The target is a DUF4262 domain-containing protein from Micrococcaceae, possibly a single domain of it. Its site combines strands, their adjoining loops and one side of a helix. The binder is a nanobody (VHH).

Target sequence: MCNGITREQINAKTNRHIQEYGRSIVYVEADATSGSYGYTVGLSKVGHPEFLVRGMGPEDTMQMLNGFSESVLSRGEKFGQGHTANWKDGSLLFFSTVSGRLHLLIPAAYSRYAQRTRLLEISFVGEDVPYSVLAARKN

Starting nanobody: QLQLVESGGGLVQAGGSLRLSCTASGSVLSMGWFRQGPGKEREFVAYINFDNGRKYYADSVKGRFTISRDNAKNTLYLQMNSLKSEDTAVYYCAAHRYPTFSPQVWGKGTRVTVSS

This is the structural model for those sequences.
Amino acid sequence: MCNGITREQINAKTNRHIQEYGRSIVYVEADATSGSYGYTVGLSKVGHPEFLVRGMGPEDTMQMLNGFSESVLSRGEKFGQGHTANWKDGSLLFFSTVSGRLHLLIPAAYSRYAQRTRLLEISFVGEDVPYSVLAARKN
Amino acid sequence: QLQLVESGGGLVQAGGSLRLSCTASGSVLSMGWFRQGPGKEREFVAYINFDNGRKYYADSVKGRFTISRDNAKNTLYLQMNSLKSEDTAVYYCAAHRYPTFSPQVWGKGTRVTVSS
Repeated sequence: MCNGITREQINAKTNRHIQEYGRSIVYVEADATSGSYGYTVGLSKVGHPEFLVRGMGPEDTMQMLNGFSESVLSRGEKFGQGHTANWKDGSLLFFSTVSGRLHLLIPAAYSRYAQRTRLLEISFVGEDVPYSVLAARKN
Repeated sequence: QLQLVESGGGLVQAGGSLRLSCTASGSVLSMGWFRQGPGKEREFVAYINFDNGRKYYADSVKGRFTISRDNAKNTLYLQMNSLKSEDTAVYYCAAHRYPTFSPQVWGKGTRVTVSS
């Protein structure tokens, strides 16, 4: 748990969002040792892994995670290791299974779904392009 | 319903070359190649975005494989040179029909076997 927010406060917000929207999105701010990331809570209820994305600002994190969550919850799409998708700017996204230490990485999901919890990280596939393209994805 | 048909797989000696082809039955925004070796997970090989022309390669194939398309945009190619035994896999064509939030559509695959 980072940023001074208690586990109880996160859990209550998570419960409200899952009840209202079928999922909740948790954003974890960067600290001195770790970059920021966001993850979903609730997709485990329909037998799908949760999603995680790193290094995006809160708005883009929300947009990406809500979009893929709606794909799963409303359209029945299923994502797994090795799948790809496009981001809004045409960048290629890759889905990879995350194993180990889920109770530390996504505690709001793990506390709810325990051993049922699985996680897919969404990452940008590296291009053979100048560094400036990578810096633009921060926004 | 979009269909992807791969061809060009076969048996080749190490150091040899093969060219894989994939024909899409309809419009697509991007296409790529994945492969699955024995007992391994399916892995990314190469990808091209048709809108901006950007190409992506896995580190393991850079300098040896070249992805391309013809001007009609319905056929994707993968030129595989300097083949190694670790390139042995079923190669799958993949395509995206929608801009975002949808997974790719897969072809049925074409088998490539690289012998010593």

All structures and binding outcomes here are computed, and none has been measured. Numbering is sequential along each chain and follows no antibody scheme.

In the starting design, nanobody residues Phe34, Phe44 and Tyr47 cover a largely nonpolar patch formed by target Thr84, Leu92, Phe94 and Val125. The third binding loop, CDR3, spans the target's strand around Thr84 and its helix around Phe68. Each design is compared with its parent, the best design so far.

## Design 1: Ser102Met

Ser102Met, in CDR3, leaves predicted affinity about level. Serine only grazes its target neighbours, including Arg75, Glu77 and Phe79. The longer methionine rests against Glu77, but the backbone of binder Phe101 loses its hydrogen bond to Arg75. The gain and loss may cancel, and the starting design remains the parent.

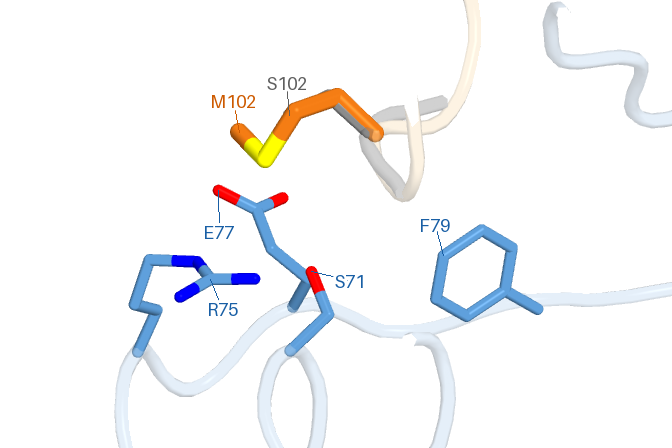
Ser102Met with target Ser71, Arg75, Glu77 and Phe79, showing the old side chain in gray, the new one in orange and target residues in blue. Throughout, dashed lines are the polar contacts of just the one model drawn; the text goes by what most predictions agree on, which may be fewer bonds.

## Design 2: Tyr56Thr

Predicted affinity rises with Tyr56Thr, at the end of CDR2. Tyrosine lies against target Leu92, Val125 and Glu127, whereas threonine hydrogen-bonds to Asp128. A short hydroxyl side chain may suit this acidic loop better than a bulky ring. Elsewhere, binder Tyr47 gains a hydrogen bond to target Asn86 and binder Gln104 pairs backbones with target Thr84, while binder Glu41 leaves target Gln81. This design becomes the parent.

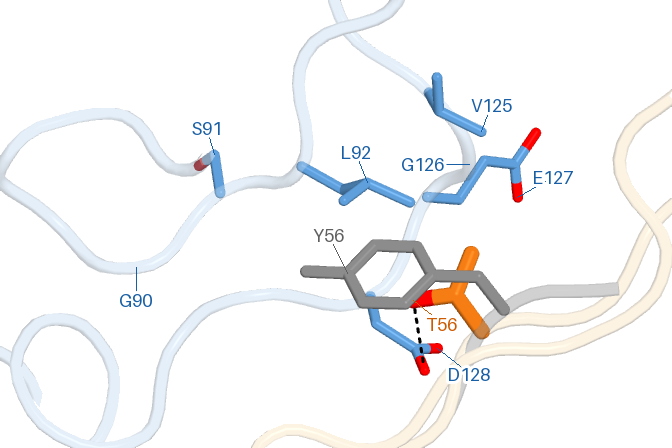
Tyr56Thr with target Leu92 and the loop from Val125 to Asp128.

## Design 3: Ser30Thr

The CDR1 mutation Ser30Thr is predicted to be harmless but brings no clear gain. Both side chains carry a hydroxyl, and both residues hydrogen-bond to target Asn86, which may explain the tie. Binder His96 adds hydrogen bonds to target Asn86 and the Ala85 backbone, while binder Pro103 loses contact with target His83. The parent keeps serine.

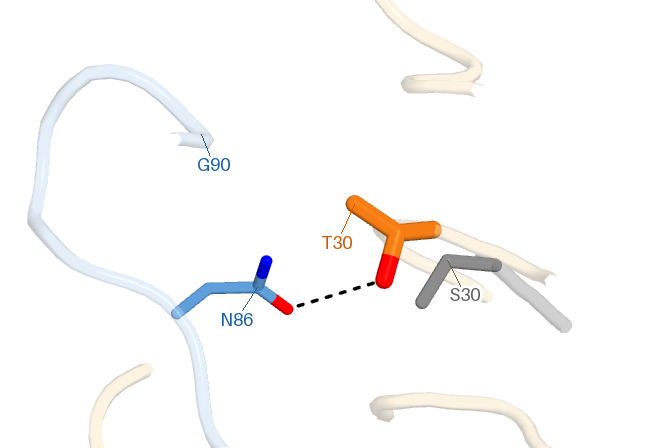
Ser30Thr beside target Asn86 and Gly90.

## Design 4: Gln104Asp

With Gln104Asp, late in CDR3, the nanobody is predicted to bind better. Either residue sits against target His83 and Thr84 and hydrogen-bonds to both the backbone and side chain of Thr84, so the contacts do not explain the gain. Possibly the shorter aspartate gives up less freedom in holding the same arrangement. The parent now carries Tyr56Thr/Gln104Asp.

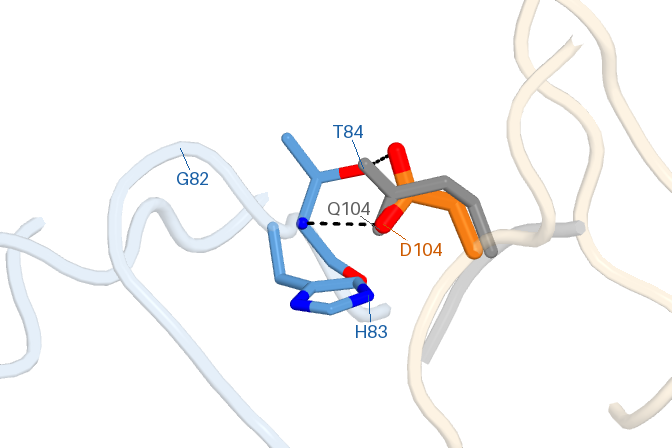
Gln104Asp with target Gly82, His83 and Thr84.

## Design 5: Thr100Glu

Thr100Glu, in the middle of CDR3, makes predicted affinity fall sharply. Threonine sits loosely by target Arg75, Asn86, Trp87 and Lys88. Glutamate bonds to Arg75 through its backbone, but its charge finds no salt bridge. Binder His96 and Asp104 each lose a hydrogen bond to the target's Thr84 backbone, and Asp104 leaves target His83. This loosening along the strand may outweigh the new contacts of His96 with Asn86. The mutation is dropped.

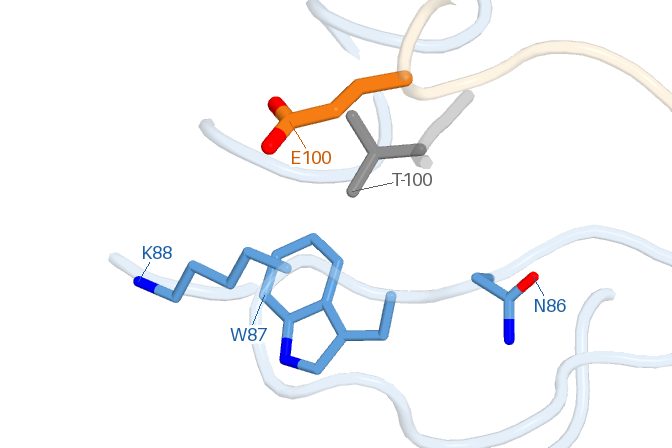
Thr100Glu with target Asn86, Trp87 and Lys88.

## Design 6: Phe101Asn

Phe101Asn, at the next CDR3 position, scores far below the parent. Phenylalanine nestles against target Gly67, Phe68 and Trp87, while its backbone hydrogen-bonds to Ser71 and Arg75. The variant cannot be placed reliably on the target, so its contacts are unknown. A small polar amide is probably a poor substitute for a ring on this aromatic surface. Phe101 stays.

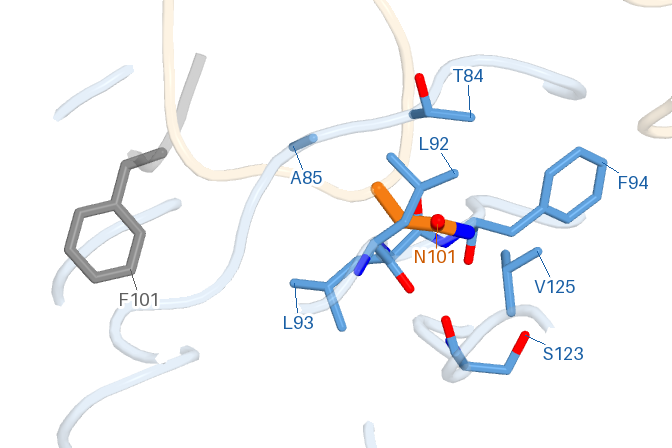
Phe101Asn laid onto the parent's pose, with target residues including Thr84, Ala85, Leu92 and Phe94.

## Design 7: Thr56Tyr

Thr56Tyr restores the starting residue in CDR2, and predicted affinity decreases steeply. In this parent, threonine makes only light contact with target Asp128, and the tyrosine variant has no dependable modelled arrangement. The direction agrees with design 2 and again suggests that the ring suits this loop poorly, though contacts cannot account for the size of the drop. Threonine is retained.

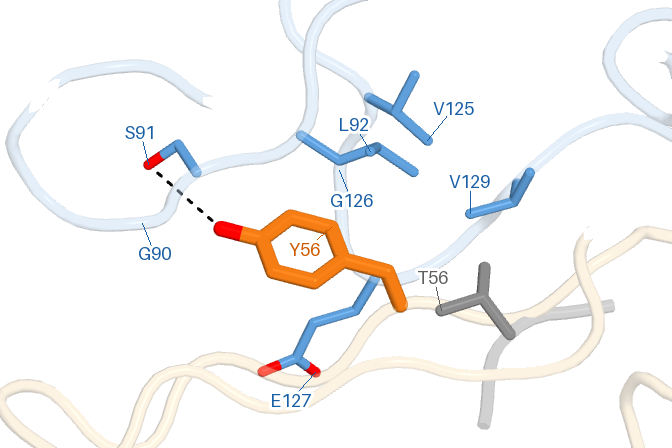
Thr56Tyr with target Leu92, Val125, Gly126 and Glu127.

## Design 8: Ser102Gln

Back in CDR3, Ser102Gln is predicted to be very harmful. Serine lies between the target's helix and strand, brushing Phe68, Ser71, Arg75, Glu77, Phe79, Thr84 and Ala85. Where glutamine would sit is uncertain. Size alone is an incomplete explanation, since the starting design tolerates methionine, but a long polar side chain may struggle to find hydrogen-bond partners here. The parent is unchanged.

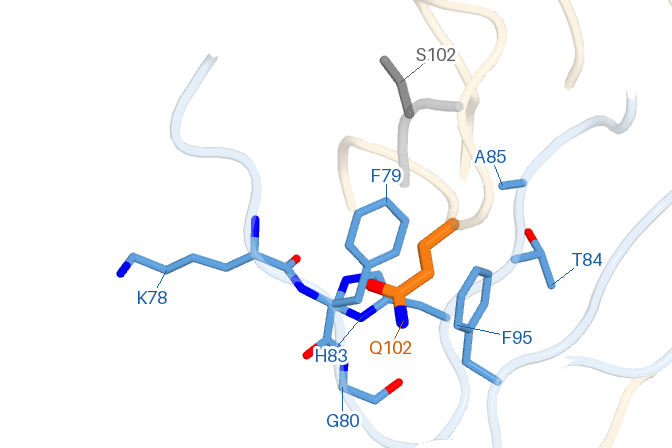
Ser102Gln superposed on the parent's pose, with target Phe79, His83, Thr84 and Ala85.

## Design 9: Ser102Phe

The design with Ser102Phe at the same position is predicted to bind far worse. No trustworthy complex shows what replaces serine's light contacts. A rigid ring may be unable to fit a space to which flexible methionine can adapt, although those two mutations are made in different parents. Serine stays.

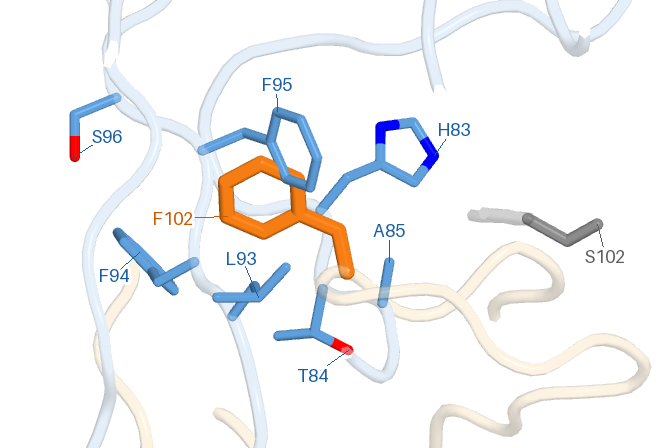
Ser102Phe laid onto the parent's pose, with target His83 to Ala85 and Leu93 to Ser96.

## Design 10: Arg54Tyr

Arg54Tyr, in CDR2, scores far below the parent. Arginine forms a salt bridge with target Glu127 in the starting design but only skims Asp128 in this parent, and the variant's placement is unresolved. So faint a contact does not explain the result, though losing a positive charge near an acidic loop may contribute. Arg54 is kept.

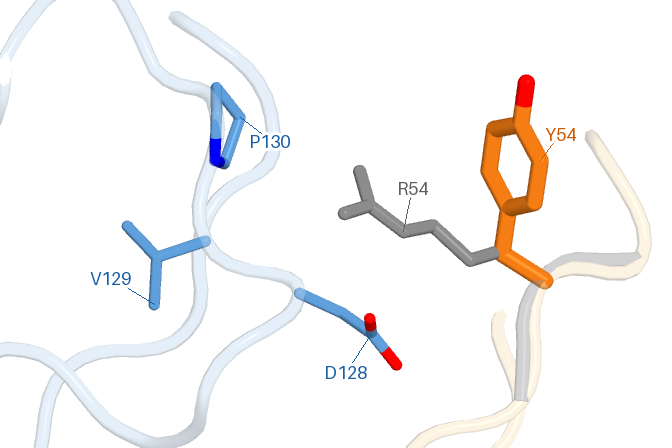
Arg54Tyr overlaid on the parent's pose, with target Asp128, Val129 and Pro130.

## Design 11: Thr100Val/Ser102Asp

For the CDR3 pair Thr100Val/Ser102Asp, predicted affinity falls a long way. Both original residues make only glancing contacts, threonine near target Asn86 to Lys88 and serine near target Phe68 and Phe79. The variant yields no reliable binding geometry. Valine removes a hydroxyl, and aspartate would bring negative charge close to target Glu77, but their effects cannot be separated. Neither is carried forward.

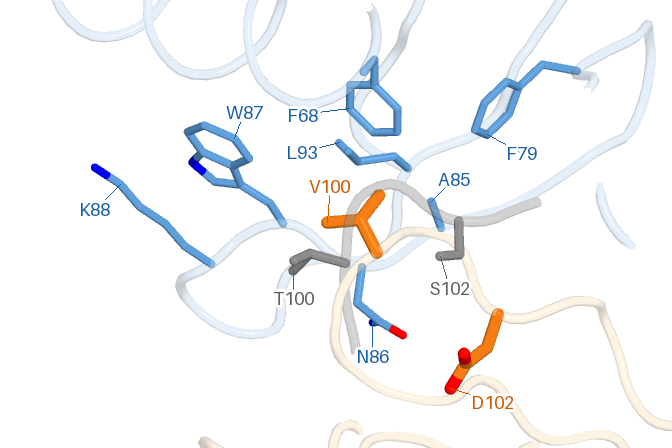
Thr100Val/Ser102Asp with target Phe68, Phe79 and Ala85 to Lys88.

## Design 12: Tyr47Ile

Tyr47Ile, where CDR2 begins, is predicted to be strongly harmful. Tyrosine both covers target Leu92 and hydrogen-bonds to target Asn86. The modelled variant is too uncertain to read, but isoleucine has neither the flat ring nor the hydroxyl that seem to suit this boundary between nonpolar and polar surface. The parent keeps tyrosine.

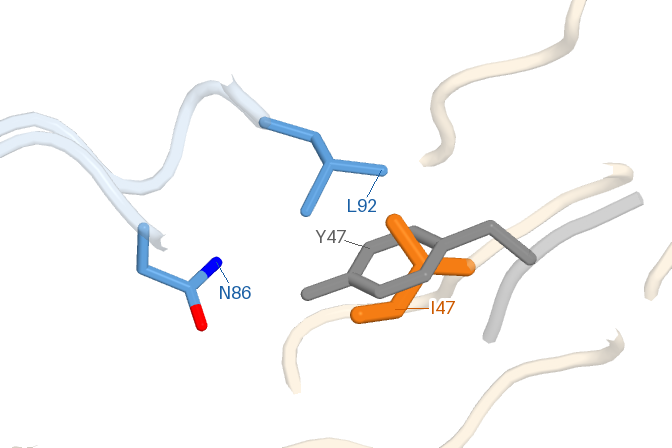
Tyr47Ile beside target Asn86 and Leu92.

## Design 13: Asn49Asp

Predicted affinity decreases greatly with Asn49Asp in CDR2. Asparagine has just a marginal contact with target Gly90, and aspartate's contacts cannot be assigned with confidence. Because the two have nearly the same shape, plausible causes are the loss of a hydrogen-bond donor or repulsion from nearby target Asp89. The mutation is set aside.

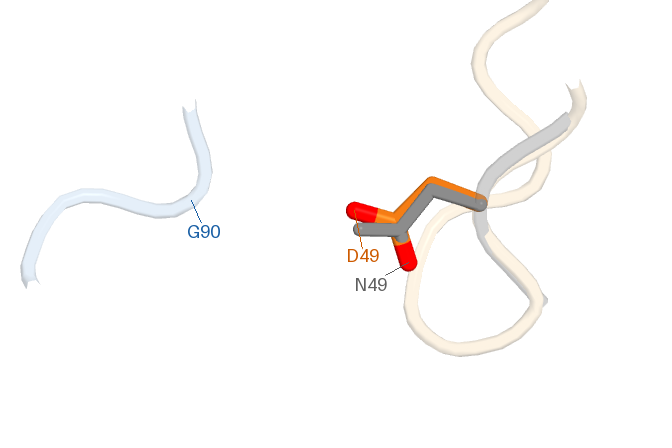
Asn49Asp placed on the parent's pose, with target Gly90.

## Design 14: Thr100Leu/Pro103Arg

With Thr100Leu/Pro103Arg in CDR3, predicted affinity increases. Where threonine hardly engages the target, leucine lies against Asn86 and Lys88 and makes a backbone hydrogen bond to Arg75. Arginine keeps proline's contacts with target Phe79 and His83, gives up Glu77, and hydrogen-bonds to the Lys78 backbone.

Binder Tyr47 also gains a hydrogen bond to the backbone of target Gly90, and binder Asn49 settles against that glycine. Binder His96 gains contact with target Asn86 but loses its bond to the Thr84 backbone. Fuller packing and arginine's hydrogen bond may both help, and neither mutation can be credited alone. Both enter the parent.

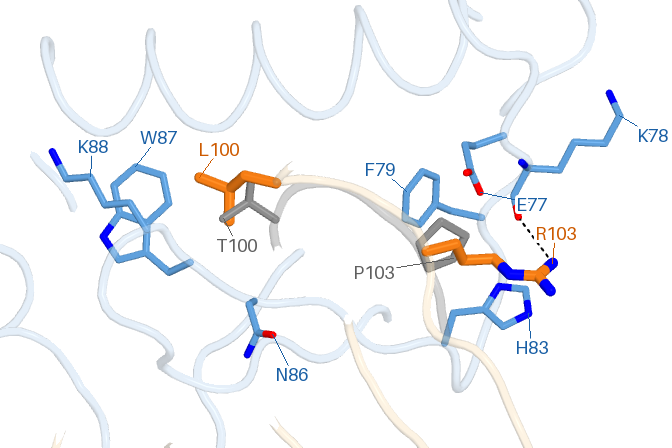
Thr100Leu/Pro103Arg with target Glu77 to Phe79, His83 and Asn86 to Lys88.

## Design 15: Asn49Thr/Leu100Phe

Asn49Thr/Leu100Phe, spanning CDR2 and CDR3, scores below the parent. Threonine meets target Gly90 more loosely than asparagine does. Phenylalanine preserves leucine's backbone bond to target Arg75 and its contact with Lys88, but loses Asn86. Binder Arg42 and Arg54 gain hydrogen bonds to the backbones of target Gly82 and Asp89, respectively, apparently without compensating. A poorer fit at either position could be responsible, and the pair is dropped.

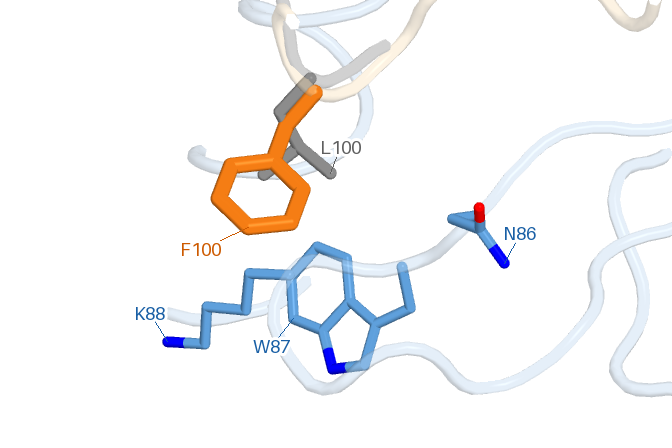
Leu100Phe with target Asn86, Trp87 and Lys88.

## Design 16: Arg103Glu

The CDR3 charge reversal Arg103Glu gives a design predicted to bind much worse. Glutamate still touches target Phe79 and His83, and it hydrogen-bonds to His83 and, through its own backbone, to Glu77. However, the bond to the Lys78 backbone disappears. The binder also loses the His96 bond to target Thr84, the Leu100 contact with Asn86 and the Asp104 contact with His83, while its Arg54 and Ser102 gain hydrogen bonds. A negative charge near target Glu77 may unsettle CDR3. Arginine stays.

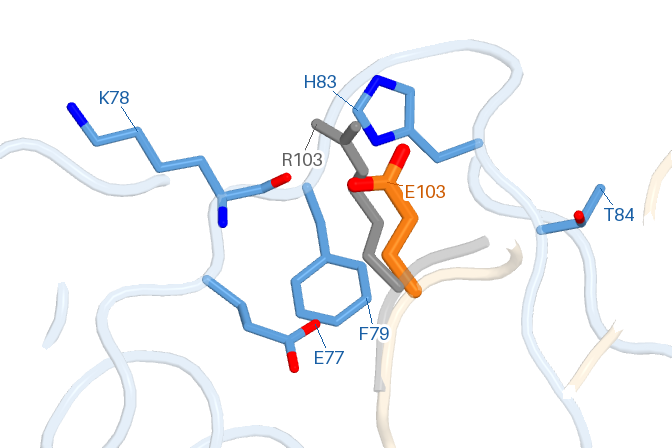
Arg103Glu with target Glu77, Lys78, Phe79, His83 and Thr84.

## Design 17: His96Phe

His96Phe, early in CDR3, makes predicted affinity fall markedly. Histidine lies along target Thr84, Ala85 and Asn86 and hydrogen-bonds to Thr84. Phenylalanine touches the same residues plus Leu92 but cannot form that bond. The nanobody shifts: its Phe34 trades target Thr84 for Leu134, and its Phe44 trades target Leu92 and Val125 for Tyr131. Histidine's polar ring may therefore help hold the interface in register. The parent is retained.

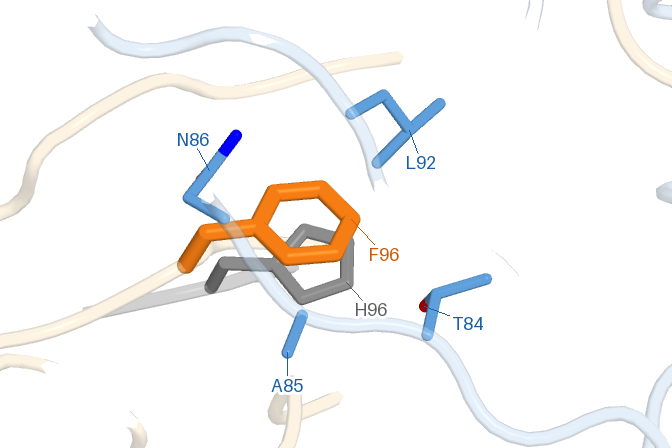
His96Phe with target Thr84, Ala85, Asn86 and Leu92.

## The best design and what the target favors

Design 14, carrying Tyr56Thr/Thr100Leu/Pro103Arg/Gln104Asp, is the best overall. It is predicted to bind far better than the start, with moderate confidence in its modelled interface.

Final nanobody: QLQLVESGGGLVQAGGSLRLSCTASGSVLSMGWFRQGPGKEREFVAYINFDNGRKTYADSVKGRFTISRDNAKNTLYLQMNSLKSEDTAVYYCAAHRYPLFSRDVWGKGTRVTVSS

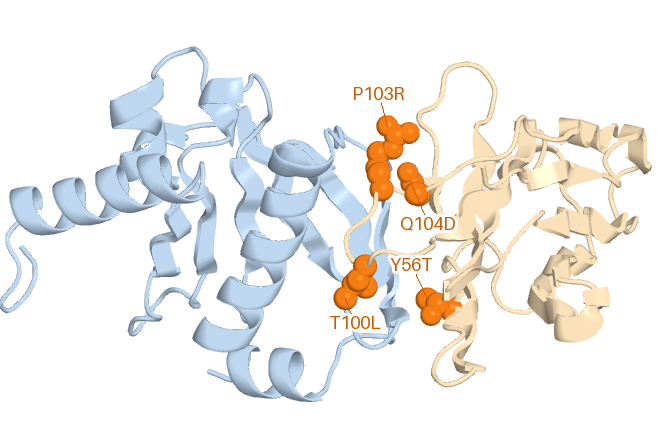
The whole final complex, with the target in pale blue, the binder in pale orange and side chains that differ from the start as orange spheres.

The predictions favor a CDR3 that grips the target's strand with polar residues and meets its helix with an aromatic one. Binder His96 and Asp104 hydrogen-bond to target Thr84, and binder Phe101 sits against target Gly67, Phe68 and Trp87. An aliphatic Leu100 and a positive Arg103 are favored as a pair.

Outside CDR3, the binder's aromatic Phe34, Phe44 and Tyr47 cover target Thr84, Leu92 and Val125, although only Tyr47 is probed by mutation. The predictions also favor hydroxyls at binder positions 47 and 56, a ring-borne one facing target Asn86 and a small one facing target Asp128, along with a neutral Asn49 and a positive Arg54. Binder position 30 accepts serine or threonine, and serine is the safest choice at 102.

The binder changes predicted to be worth avoiding are acidic residues at 49, 100 and 103, tyrosine at 54 or 56, glutamine or phenylalanine at 102, a nonpolar ring at 96, and loss of the ring at 47 or 101.